Fitting an antibody to a Streptomyces I36 peptidase inhibitor

A surface that mixes glycine-rich loops with aromatic residues poses two chemical problems. The loops offer mostly backbone, whose polar groups need well-aimed hydrogen bonds once water is displaced, while the rings need nonpolar partners of matching shape. An antibody Fv faced such a surface on its target, a family I36 peptidase inhibitor from Streptomyces.

Target sequence: MAGPATADSSGASAAECPPGGSLCLYEGTDFTGERFTVSSLGPGGVCVSLVDHGWGDRARSAINTHSGHAAMFLNDDCLGGPYQVPGNSSLADFGSFVPKSVWVPAD

Starting antibody: VH: EVQLVQSGAEVKKPGSSVKVSCKASGYSITEYYMHWVRQAPGQSLEWIGYIMPSFGLADYNQKFKNRATLTVDNPTNTAYMELSSLRSEDTAFYYCVNFEKTFDYWGQGTLVTVSS VL: DIQLTQSPSTLSASVGDRVTITCRASESVSRYERDYLTWFQQKPGKAPKLLMYAGSNLGSGVPSRFSGSGSGTEFTLTISSLQPDDFATYYCQQSGNGKWSFGQGTKVEVK

Predicted complex (target, then binder):
């Protein structure tokens, strides 16, 4: 499901978030550092545990290339009141918010 | 082991304020929301609000929005609920609660009695 | 705000009975592929205890005679064979809009 861009012919330092249906979480602010990418592969939205993937304390910025909003949650299993990332938008600095799970819509 | 230990019972006069503390052990208070709930004797549960401890951001039941204040003190791992302009109807047990997926942690409850 | 209405308010039952409690929400509590509906059990003088979360999932250490069902606006808690330890008050709770609300409670009492 997720992984950093590894073969960028332009030499860009940050992996570009795939267009058309990805939520890209970055370890640094301003879309820097390692990337964890989330997409739904089925017909509906999906809740993904960041804790289960070793990302429960790592995300600091996000790009959302879905047309619909994605949601980030302070607790695992999509619990703890959502913080929404609007479709086709980004959030360069999460501040104190460190999500433990996310929900993404179907593409 | 996770524990939430609250301050002791209080007797207050109408019009005054009360501040209940909730000290957490076994985890860092910044990891999860802290909710506050009350229950008048013989009555149902009533949600007061939550605080997101990492930046002290809180949201409230509209009923309490002008009288309740939720805060945290991260160095002492302690959450606080303050209720002002007390009335007899505020007589209740007040609980702090941390709720994670398959289990819940409640404070032991703090009885606040408001009487003249 | 999302209001929760439980029925019945009081229920008399005997050990071994099948007990059913319903909780109706004024609007859907389904968000993000989850039903944000929780059931608590409370005995006199004690804090509430988690029974069910996300509509149908058992809390940690909760006996399998408890089950939850429903979705959206209508939820049911069932005790398949009531035990002496189950005489208590039961509350539904929702967190679907980020704020909590509780049902008014259902007291399950002897006979």
């Amino acid at each position: 499901m997720a992984g950093p861009a590894t073969a960028d012919s332009s030499g860009a330092s940050a992996a570009e978030c795939p267009p058309g249906g990805s939520l890209c979480l970055y370890e640094g602010t301003d879309f820097t550092g390692e990337r964890f990418t989330v997409s739904s592969l089925g017909p509906g939205g999906v809740c993904v545990s960041l804790v289960d993937h070793g990302w429960g304390d790592r995300a600091r910025s996000a790009i959302n290339t879905h047309s619909g909003h994605a949601a980030m949650f302070l607790n695992d299993d999509c619990l703890g009141g959502p913080y929404q990332v609007p479709g086709n938008s980004s959030l360069a600095d999460f501040g104190s918010f460190v999500p433990k799970s996310v929900w993404v819509p179907a593409d | 082991e996770v524990q939430l230990v609250q301050s002791g019972a209080e007797v207050k006069k109408p019009g005054s304020s009360v501040k209940v503390s909730c000290k957490a052990s076994g985890y860092s208070i910044t990891e999860y929301y802290m909710h506050w709930v009350r229950q008048a004797p013989g009555q149902s549960l009533e949600w007061i609000g939550y605080i997101m401890p990492s930046f002290g951001l809180a949201d409230y039941n509209q009923k309490f929005k002008n009288r309740a204040t939720l805060t945290v003190d991260n160095p002492t791992n302690t959450a606080y609920m303050e209720l002002s302009s007390l009335r007899s109807e505020d007589t209740a047990f007040y609980y702090c609660v941390n709720f994670e997926k398959t289990f819940d942690y409640w404070g032991q409850g703090t009885l606040v009695t408001v009487s003249s | 705000d999302i209001q929760l209405t439980q029925s019945p308010s009081t229920l008399s039952a005997s050990v071994g009975d099948r007990v059913t409690i319903t909780c109706r929400a004024s609007e859907s509590v389904s968000r993000y592929e989850r039903d944000y509906l929780t059931w608590f059990q409370q005995k006199p003088g004690k804090a509430p205890k988690l029974l069910m979360y996300a509509g149908s999932n058992l809390g940690s250490g909760v006996p399998s005679r408890f089950s939850g069902s429903g979705s959206g606006t209508e939820f049911t808690l069932t005790i398949s064979s009531l035990q002496p330890d189950d005489f208590a008050t039961y509350y539904c709770q929702q967190s679907g809009n980020g704020k909590w609300s509780f049902g008014q409670g259902t007291k399950v009492e002897v006979k």

All structures and binding effects described here came from computation rather than experiment. The prefixes H: and L: mark the antibody's heavy and light chains, and residues without a prefix belong to the target. Numbering runs sequentially along each chain.

In the starting model, H:Tyr33 lay against Leu74 and Gly80, while H:Met52 and H:Ser54 in CDR-H2 reached Phe97 and Ser96, respectively. In CDR-L1, L:Tyr32 sat among several target rings, and L:Arg34 and L:Tyr36 hydrogen-bonded to the backbone of Asp77 and Cys78. This antibody was the first baseline, the best design so far, on which new substitutions were made and judged.

Design 1. The CDR-H2 substitutions H:M52N/H:S54N/H:F55K gave a large predicted loss. In the baseline, H:Met52 had packed against Leu74 and Phe97, H:Ser54 had rested on Ser96, and H:Phe55 had grazed that same serine. The variant could not be placed reliably, so its contacts were unknown. Polar replacements plausibly suited this partly hydrophobic patch poorly, though no single substitution could be blamed.

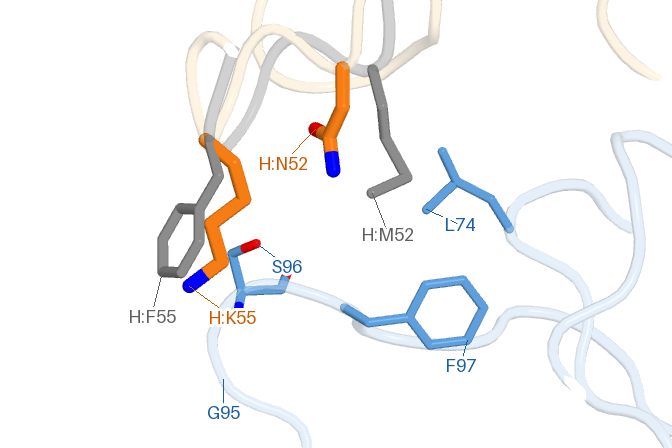
H:F55K and H:M52N are overlaid on the baseline pose near Leu74, Ser96 and Phe97, with old side chains gray, new ones orange and target residues blue. In every panel, a dashed line is a polar contact in that particular model; the text counts only contacts that most of the models share.

Design 2. H:Y32K/H:S54T/L:Y36R was predicted to be beneficial. L:Arg36 gave up the tyrosine's packing on Cys78 and Leu79 but hydrogen-bonded to the backbone of both Cys78 and Gly80, a role suited to its long reach and several donor groups. H:Thr54 packed against Gly95 and hydrogen-bonded to Ser96, where serine had only packed. H:Lys32, like the tyrosine before it, stayed at the fringe near Leu74. Elsewhere, H:Tyr33 gained a bond to the Pro82 backbone and H:Leu57 met Tyr83. The new hydrogen bonds may together explain the gain, and all three substitutions entered the baseline.

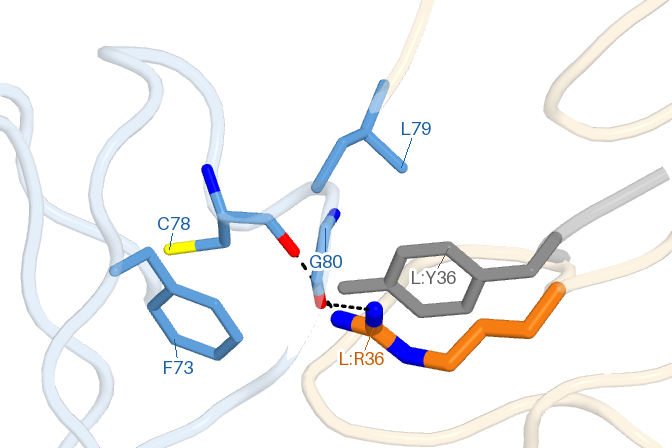
L:Y36R is shown with target residues Phe73, Cys78, Leu79 and Gly80.

Design 3. A predicted loss followed from H:E100D/L:E33W. In CDR-H3, H:Glu100 had skimmed the target loop from Leu74 to Gly81, whereas the shorter aspartate brushed only Asn75. L:Glu33 had leaned on Gly45, but tryptophan found no lasting partner, and L:Arg34 lost its packing against Cys47. The big ring apparently added bulk without finding a surface to cover, and the baseline stood.

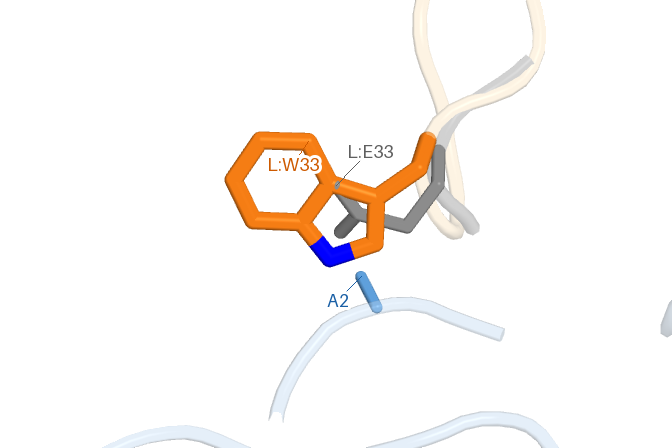
L:E33W is shown with target Ala2, the earlier antibody being overlaid on the new pose.

Design 4. H:F55H/L:Y32Q was predicted to be strongly deleterious. Both positions had been well surrounded in the baseline. H:Phe55 lay against Tyr83, Leu91, Phe94 and Phe97, while L:Tyr32 packed with His69, Ala71, Phe73, Pro82 and Trp103 and hydrogen-bonded to His69 and Gln84. No trustworthy pose emerged for the variant. Glutamine can form hydrogen bonds, but it probably could not replace the tyrosine's broad, flat face.

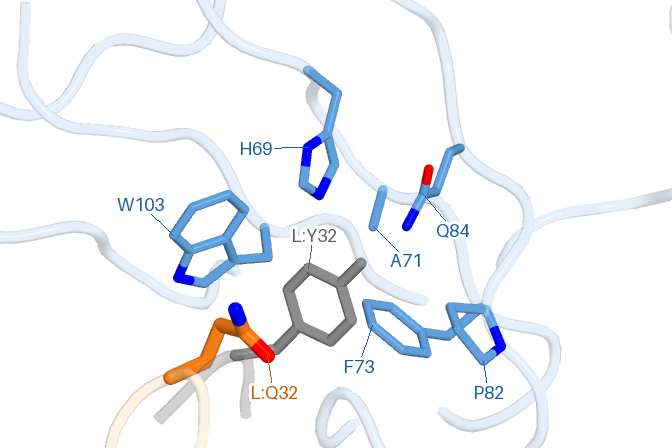
L:Y32Q is overlaid on the baseline pose among His69, Ala71, Phe73, Pro82, Gln84 and Trp103.

Design 5. H:M52D/H:L57S brought a predicted loss. Methionine had covered Phe97 and leucine had covered Tyr83, and neither replacement held a steady contact. The H:Tyr33 bond to Pro82, the H:Thr54 bond to Ser96 and the H:Phe55 contact with Leu91 also disappeared. Short, polar side chains seemed poor partners for these rings, and losing the packing may have unsettled their neighbors.

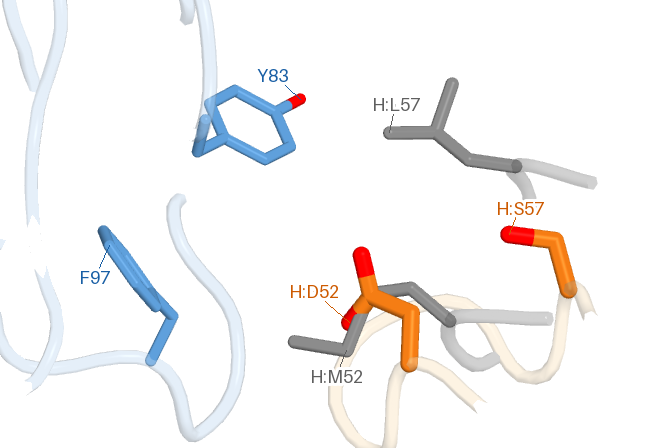
H:M52D and H:L57S appear beside target residues Tyr83 and Phe97.

Design 6. With H:E100Q/L:Y32F/L:R36F came a large predicted loss, and the model offered no dependable arrangement. Phenylalanine kept the ring of L:Tyr32 but lacked the hydroxyl for bonding to His69 and Gln84. Nor could it reproduce the side-chain hydrogen bonding of L:Arg36, which had engaged the Cys78 and Gly80 backbone. Since H:Glu100 had made only glancing contact, the light-chain changes were the likelier cause, though neither was tested alone.

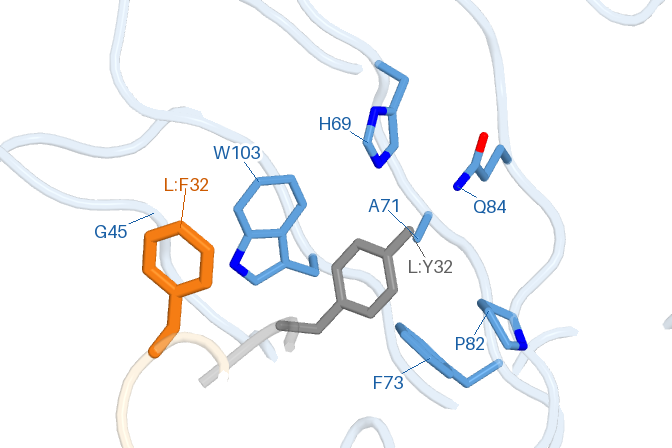
L:Y32F is overlaid on the baseline pose near His69, Phe73, Pro82, Gln84 and Trp103.

Design 7. The pair H:F55W/H:E100I was predicted to be strongly deleterious. Tryptophan retained the packing with Tyr83, Phe94 and Phe97 but missed Leu91. Isoleucine lost the glutamate's light touch on the target loop, and neighboring H:Lys101 came off Leu79. These modest contact changes did not readily explain so large a loss.

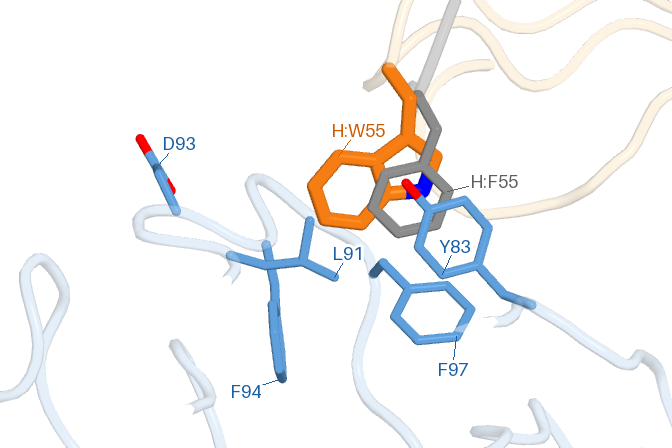
H:F55W is shown among Tyr83, Leu91, Asp93, Phe94 and Phe97.

Design 8. H:Y33F/H:T54E produced a large predicted loss. H:Phe33 still lay on Gly81 but, lacking a hydroxyl, no longer bonded to the Pro82 backbone. H:Glu54 looked well connected, keeping the threonine's contacts and adding packing and a backbone bond at Ser96. Elsewhere, H:Met52 replaced H:Leu57 against Tyr83, L:Glu33 left Gly45 to bond with the Cys47 backbone, and L:Arg34 lost Cys47. The missing hydroxyl, or the cost of stripping water from a carboxylate, may have outweighed the added bonds.

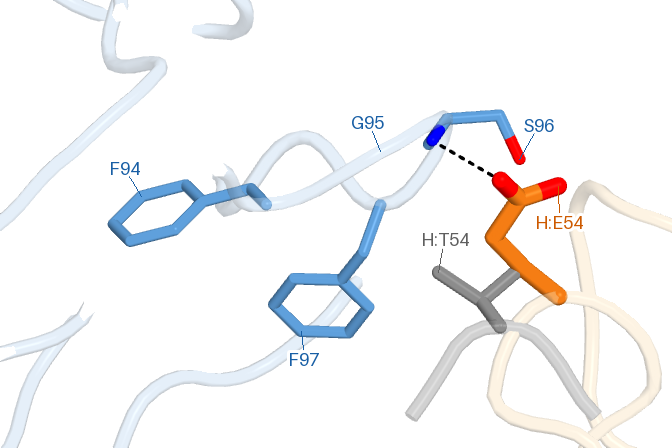
H:T54E appears alongside Phe94, Gly95, Ser96 and Phe97.

Design 9. For H:F55M/L:Y32L/L:E33K, the predicted loss was large, with no reliable pose to inspect. The substitutions removed the ring facing Tyr83 and Phe97, removed the ring facing Phe73 and Trp103, and reversed the charge beside Gly45. Leucine offered neither the flat surface nor the hydroxyl of L:Tyr32, making it a plausible contributor.

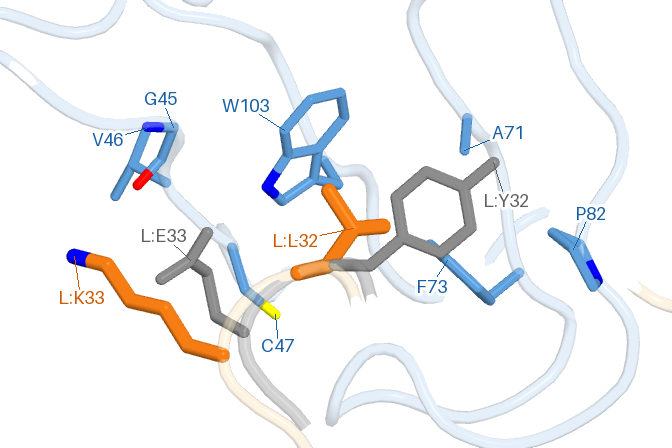
L:Y32L and L:E33K are overlaid on the baseline pose near Gly45, Cys47, Phe73, Pro82 and Trp103.

Design 10. H:F55L/L:G96D yielded a predicted gain. Leucine kept only Tyr83 from the phenylalanine's hydrophobic partners, and L:Asp96 in CDR-L3, like the glycine before it, made no stable target contact. Meanwhile, H:Tyr33 exchanged its backbone bond to Pro82 for one to Leu74 and gained packing on Asn75 and Gly80. H:Leu57 left Tyr83, and H:Lys101 left Leu79. A closer fit of H:Tyr33 against the loop may have repaid the lost packing, but which substitution allowed it was unclear. Both were carried into the new baseline.

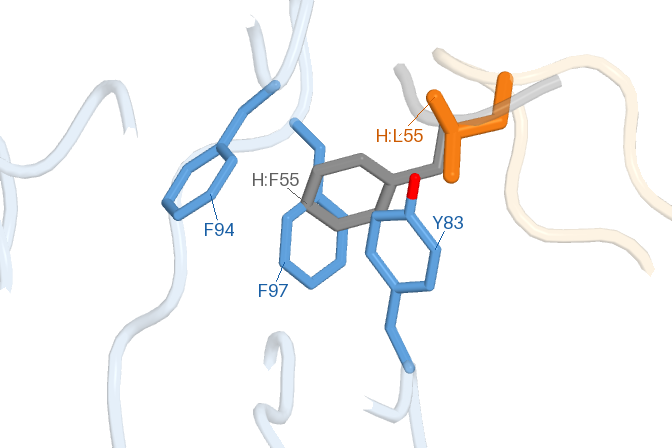
H:F55L is shown with Tyr83, Phe94 and Phe97, the earlier antibody being overlaid on the new pose.

Design 11. L:Y32E/L:R36S was predicted to be strongly deleterious, and the complex could not be modelled with confidence. Glutamate put a charge where tyrosine had nestled against Ala71, Phe73 and Trp103. Serine was probably too short to replace an arginine that bonded to the Cys78 backbone and lay along Leu79. Either change could have undermined the fit of CDR-L1.

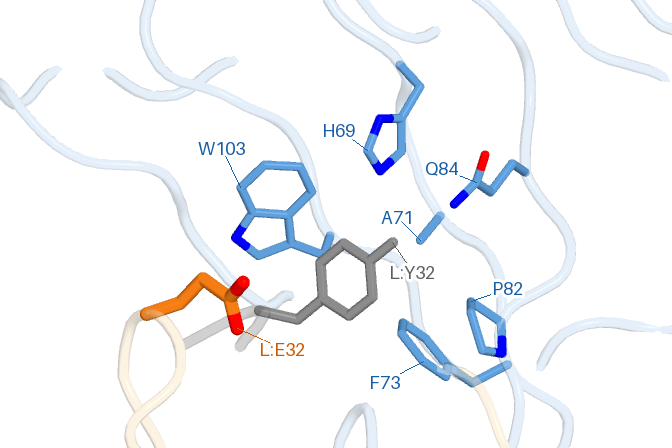
L:Y32E is overlaid on the baseline pose among His69, Ala71, Phe73, Pro82, Gln84 and Trp103.

Design 12. A large predicted loss accompanied H:Y33A/H:T54E. H:Tyr33 had packed across Leu74, Asn75, Gly80 and Gly81 and bonded to the backbone of Leu74 and Gly81, whereas alanine merely grazed Tyr83. H:Glu54 traded the threonine's packing on Ser96 and Phe97 for Gly95 and a Ser96 backbone bond. H:Thr30, H:Leu55 and H:Leu57 picked up contacts, while H:Tyr50, L:Glu33 and L:Arg34 shed some. Removing the tyrosine was an appealing explanation, but the glutamate shared with design 8 was also suspect.

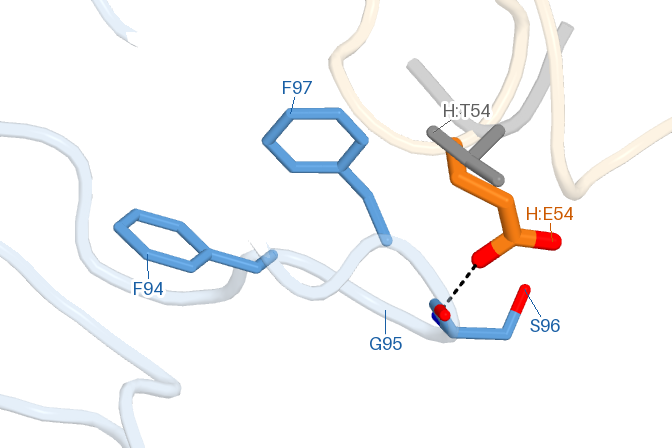
H:T54E is shown with Phe94, Gly95, Ser96 and Phe97, the earlier antibody being overlaid on the new pose.

Design 13. In CDR-L3, L:S95T/L:N97D was predicted to be deleterious. Neither L:Ser95 nor its replacement engaged the target steadily. L:Asp97 packed against Pro82, where asparagine had only brushed Gly81 and Pro82. The contacts gave no clear reason for the loss, although pressing a charge against a nonpolar proline ring could be costly.

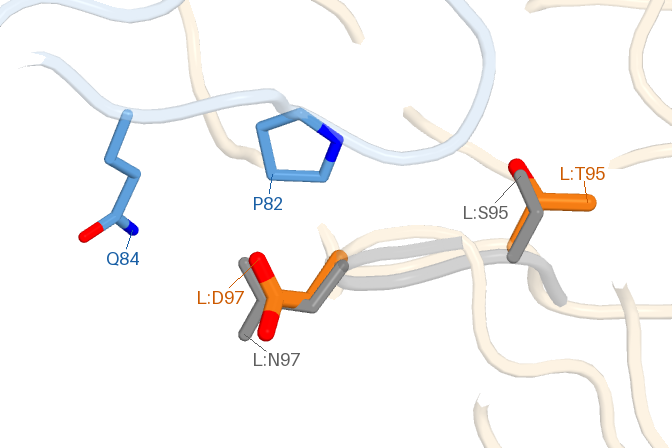
L:N97D and L:S95T appear with target residues Pro82 and Gln84.

Design 14. H:M52N/H:T54N/L:N97D led to a large predicted loss. H:Asn54 kept the packing on Ser96 and Phe97 and added hydrogen bonds to Ser96 and the Val98 backbone, while L:Asp97 again met Pro82. However, H:Asn52 only skimmed Leu74 and Phe97, where methionine had lain against Tyr83 and Phe97. As in designs 1 and 5, the result suggested that this position preferred a nonpolar side chain.

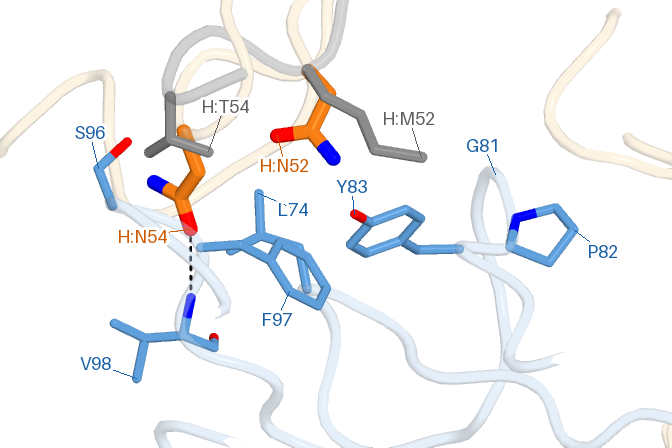
H:T54N and H:M52N are shown near Leu74, Tyr83, Ser96, Phe97 and Val98.

Design 15. H:Y33W/L:Y32L/L:R34K was predicted to be strongly deleterious, leaving no credible pose. Tryptophan changed the size and bonding geometry of the residue lying on the glycine-rich loop, and leucine again removed the ring and hydroxyl beside His69. Lysine kept the charge of L:Arg34, which had packed on Cys47 and Leu79 and bonded to the Asp77 backbone, but lacked its flat guanidinium group. Any of these could have contributed.

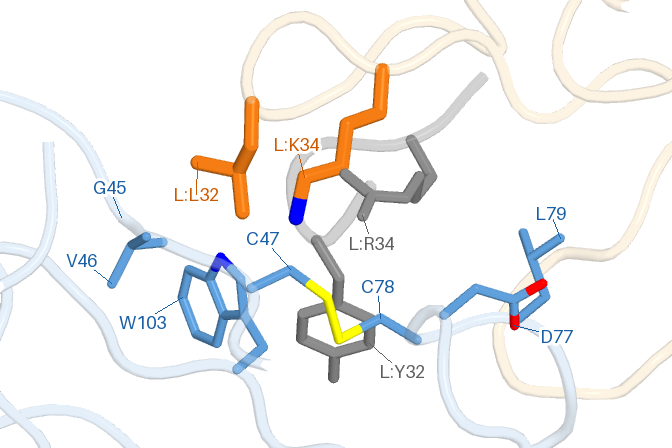
L:Y32L and L:R34K are overlaid on the baseline pose near Cys47, Asp77, Leu79 and Trp103.

The best antibody overall was design 10, which carried H:Y32K/H:S54T/H:F55L/L:Y36R/L:G96D. It showed a large predicted gain over the start, with a confidently modelled interface.

Final antibody: VH: EVQLVQSGAEVKKPGSSVKVSCKASGYSITEKYMHWVRQAPGQSLEWIGYIMPTLGLADYNQKFKNRATLTVDNPTNTAYMELSSLRSEDTAFYYCVNFEKTFDYWGQGTLVTVSS VL: DIQLTQSPSTLSASVGDRVTITCRASESVSRYERDRLTWFQQKPGKAPKLLMYAGSNLGSGVPSRFSGSGSGTEFTLTISSLQPDDFATYYCQQSDNGKWSFGQGTKVEVK

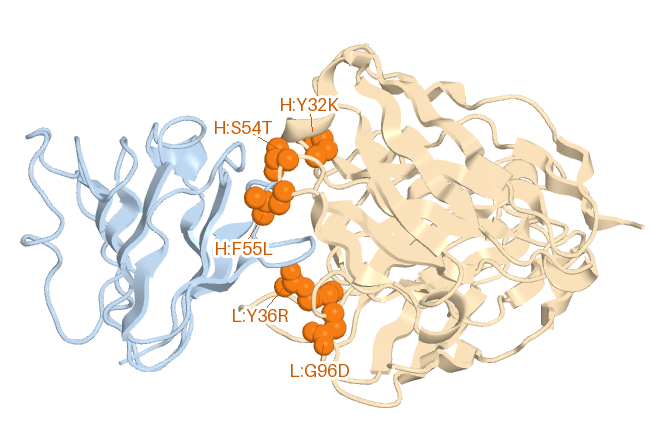
The whole final complex is shown with the target pale blue, the antibody pale orange and side chains that differ from the start as orange spheres.

For this target, the predictions favored an interface built around two tyrosines: L:Tyr32 among His69, Phe73 and Trp103, and H:Tyr33 along the loop from Leu74 to Gly81. Each combined ring packing with hydrogen bonding, and every design that replaced either suffered a large predicted loss, although always alongside other substitutions. Long, basic side chains lined the same loop, with L:Arg34 and L:Arg36 bonding to its backbone and H:Lys101 forming a salt bridge to Asp76.

Near Tyr83 and Phe97, the predictions favored the nonpolar H:Met52 and H:Leu55, with the small, neutral H:Thr54 beside Ser96. They disfavored combinations that made H:Met52 polar, put an acid in place of H:Thr54 or L:Asn97, replaced H:Glu100 or L:Glu33, or introduced tryptophan. Extra hydrogen bonds around Ser96 were not enough to rescue designs that gave up a tyrosine's contacts or the methionine's packing.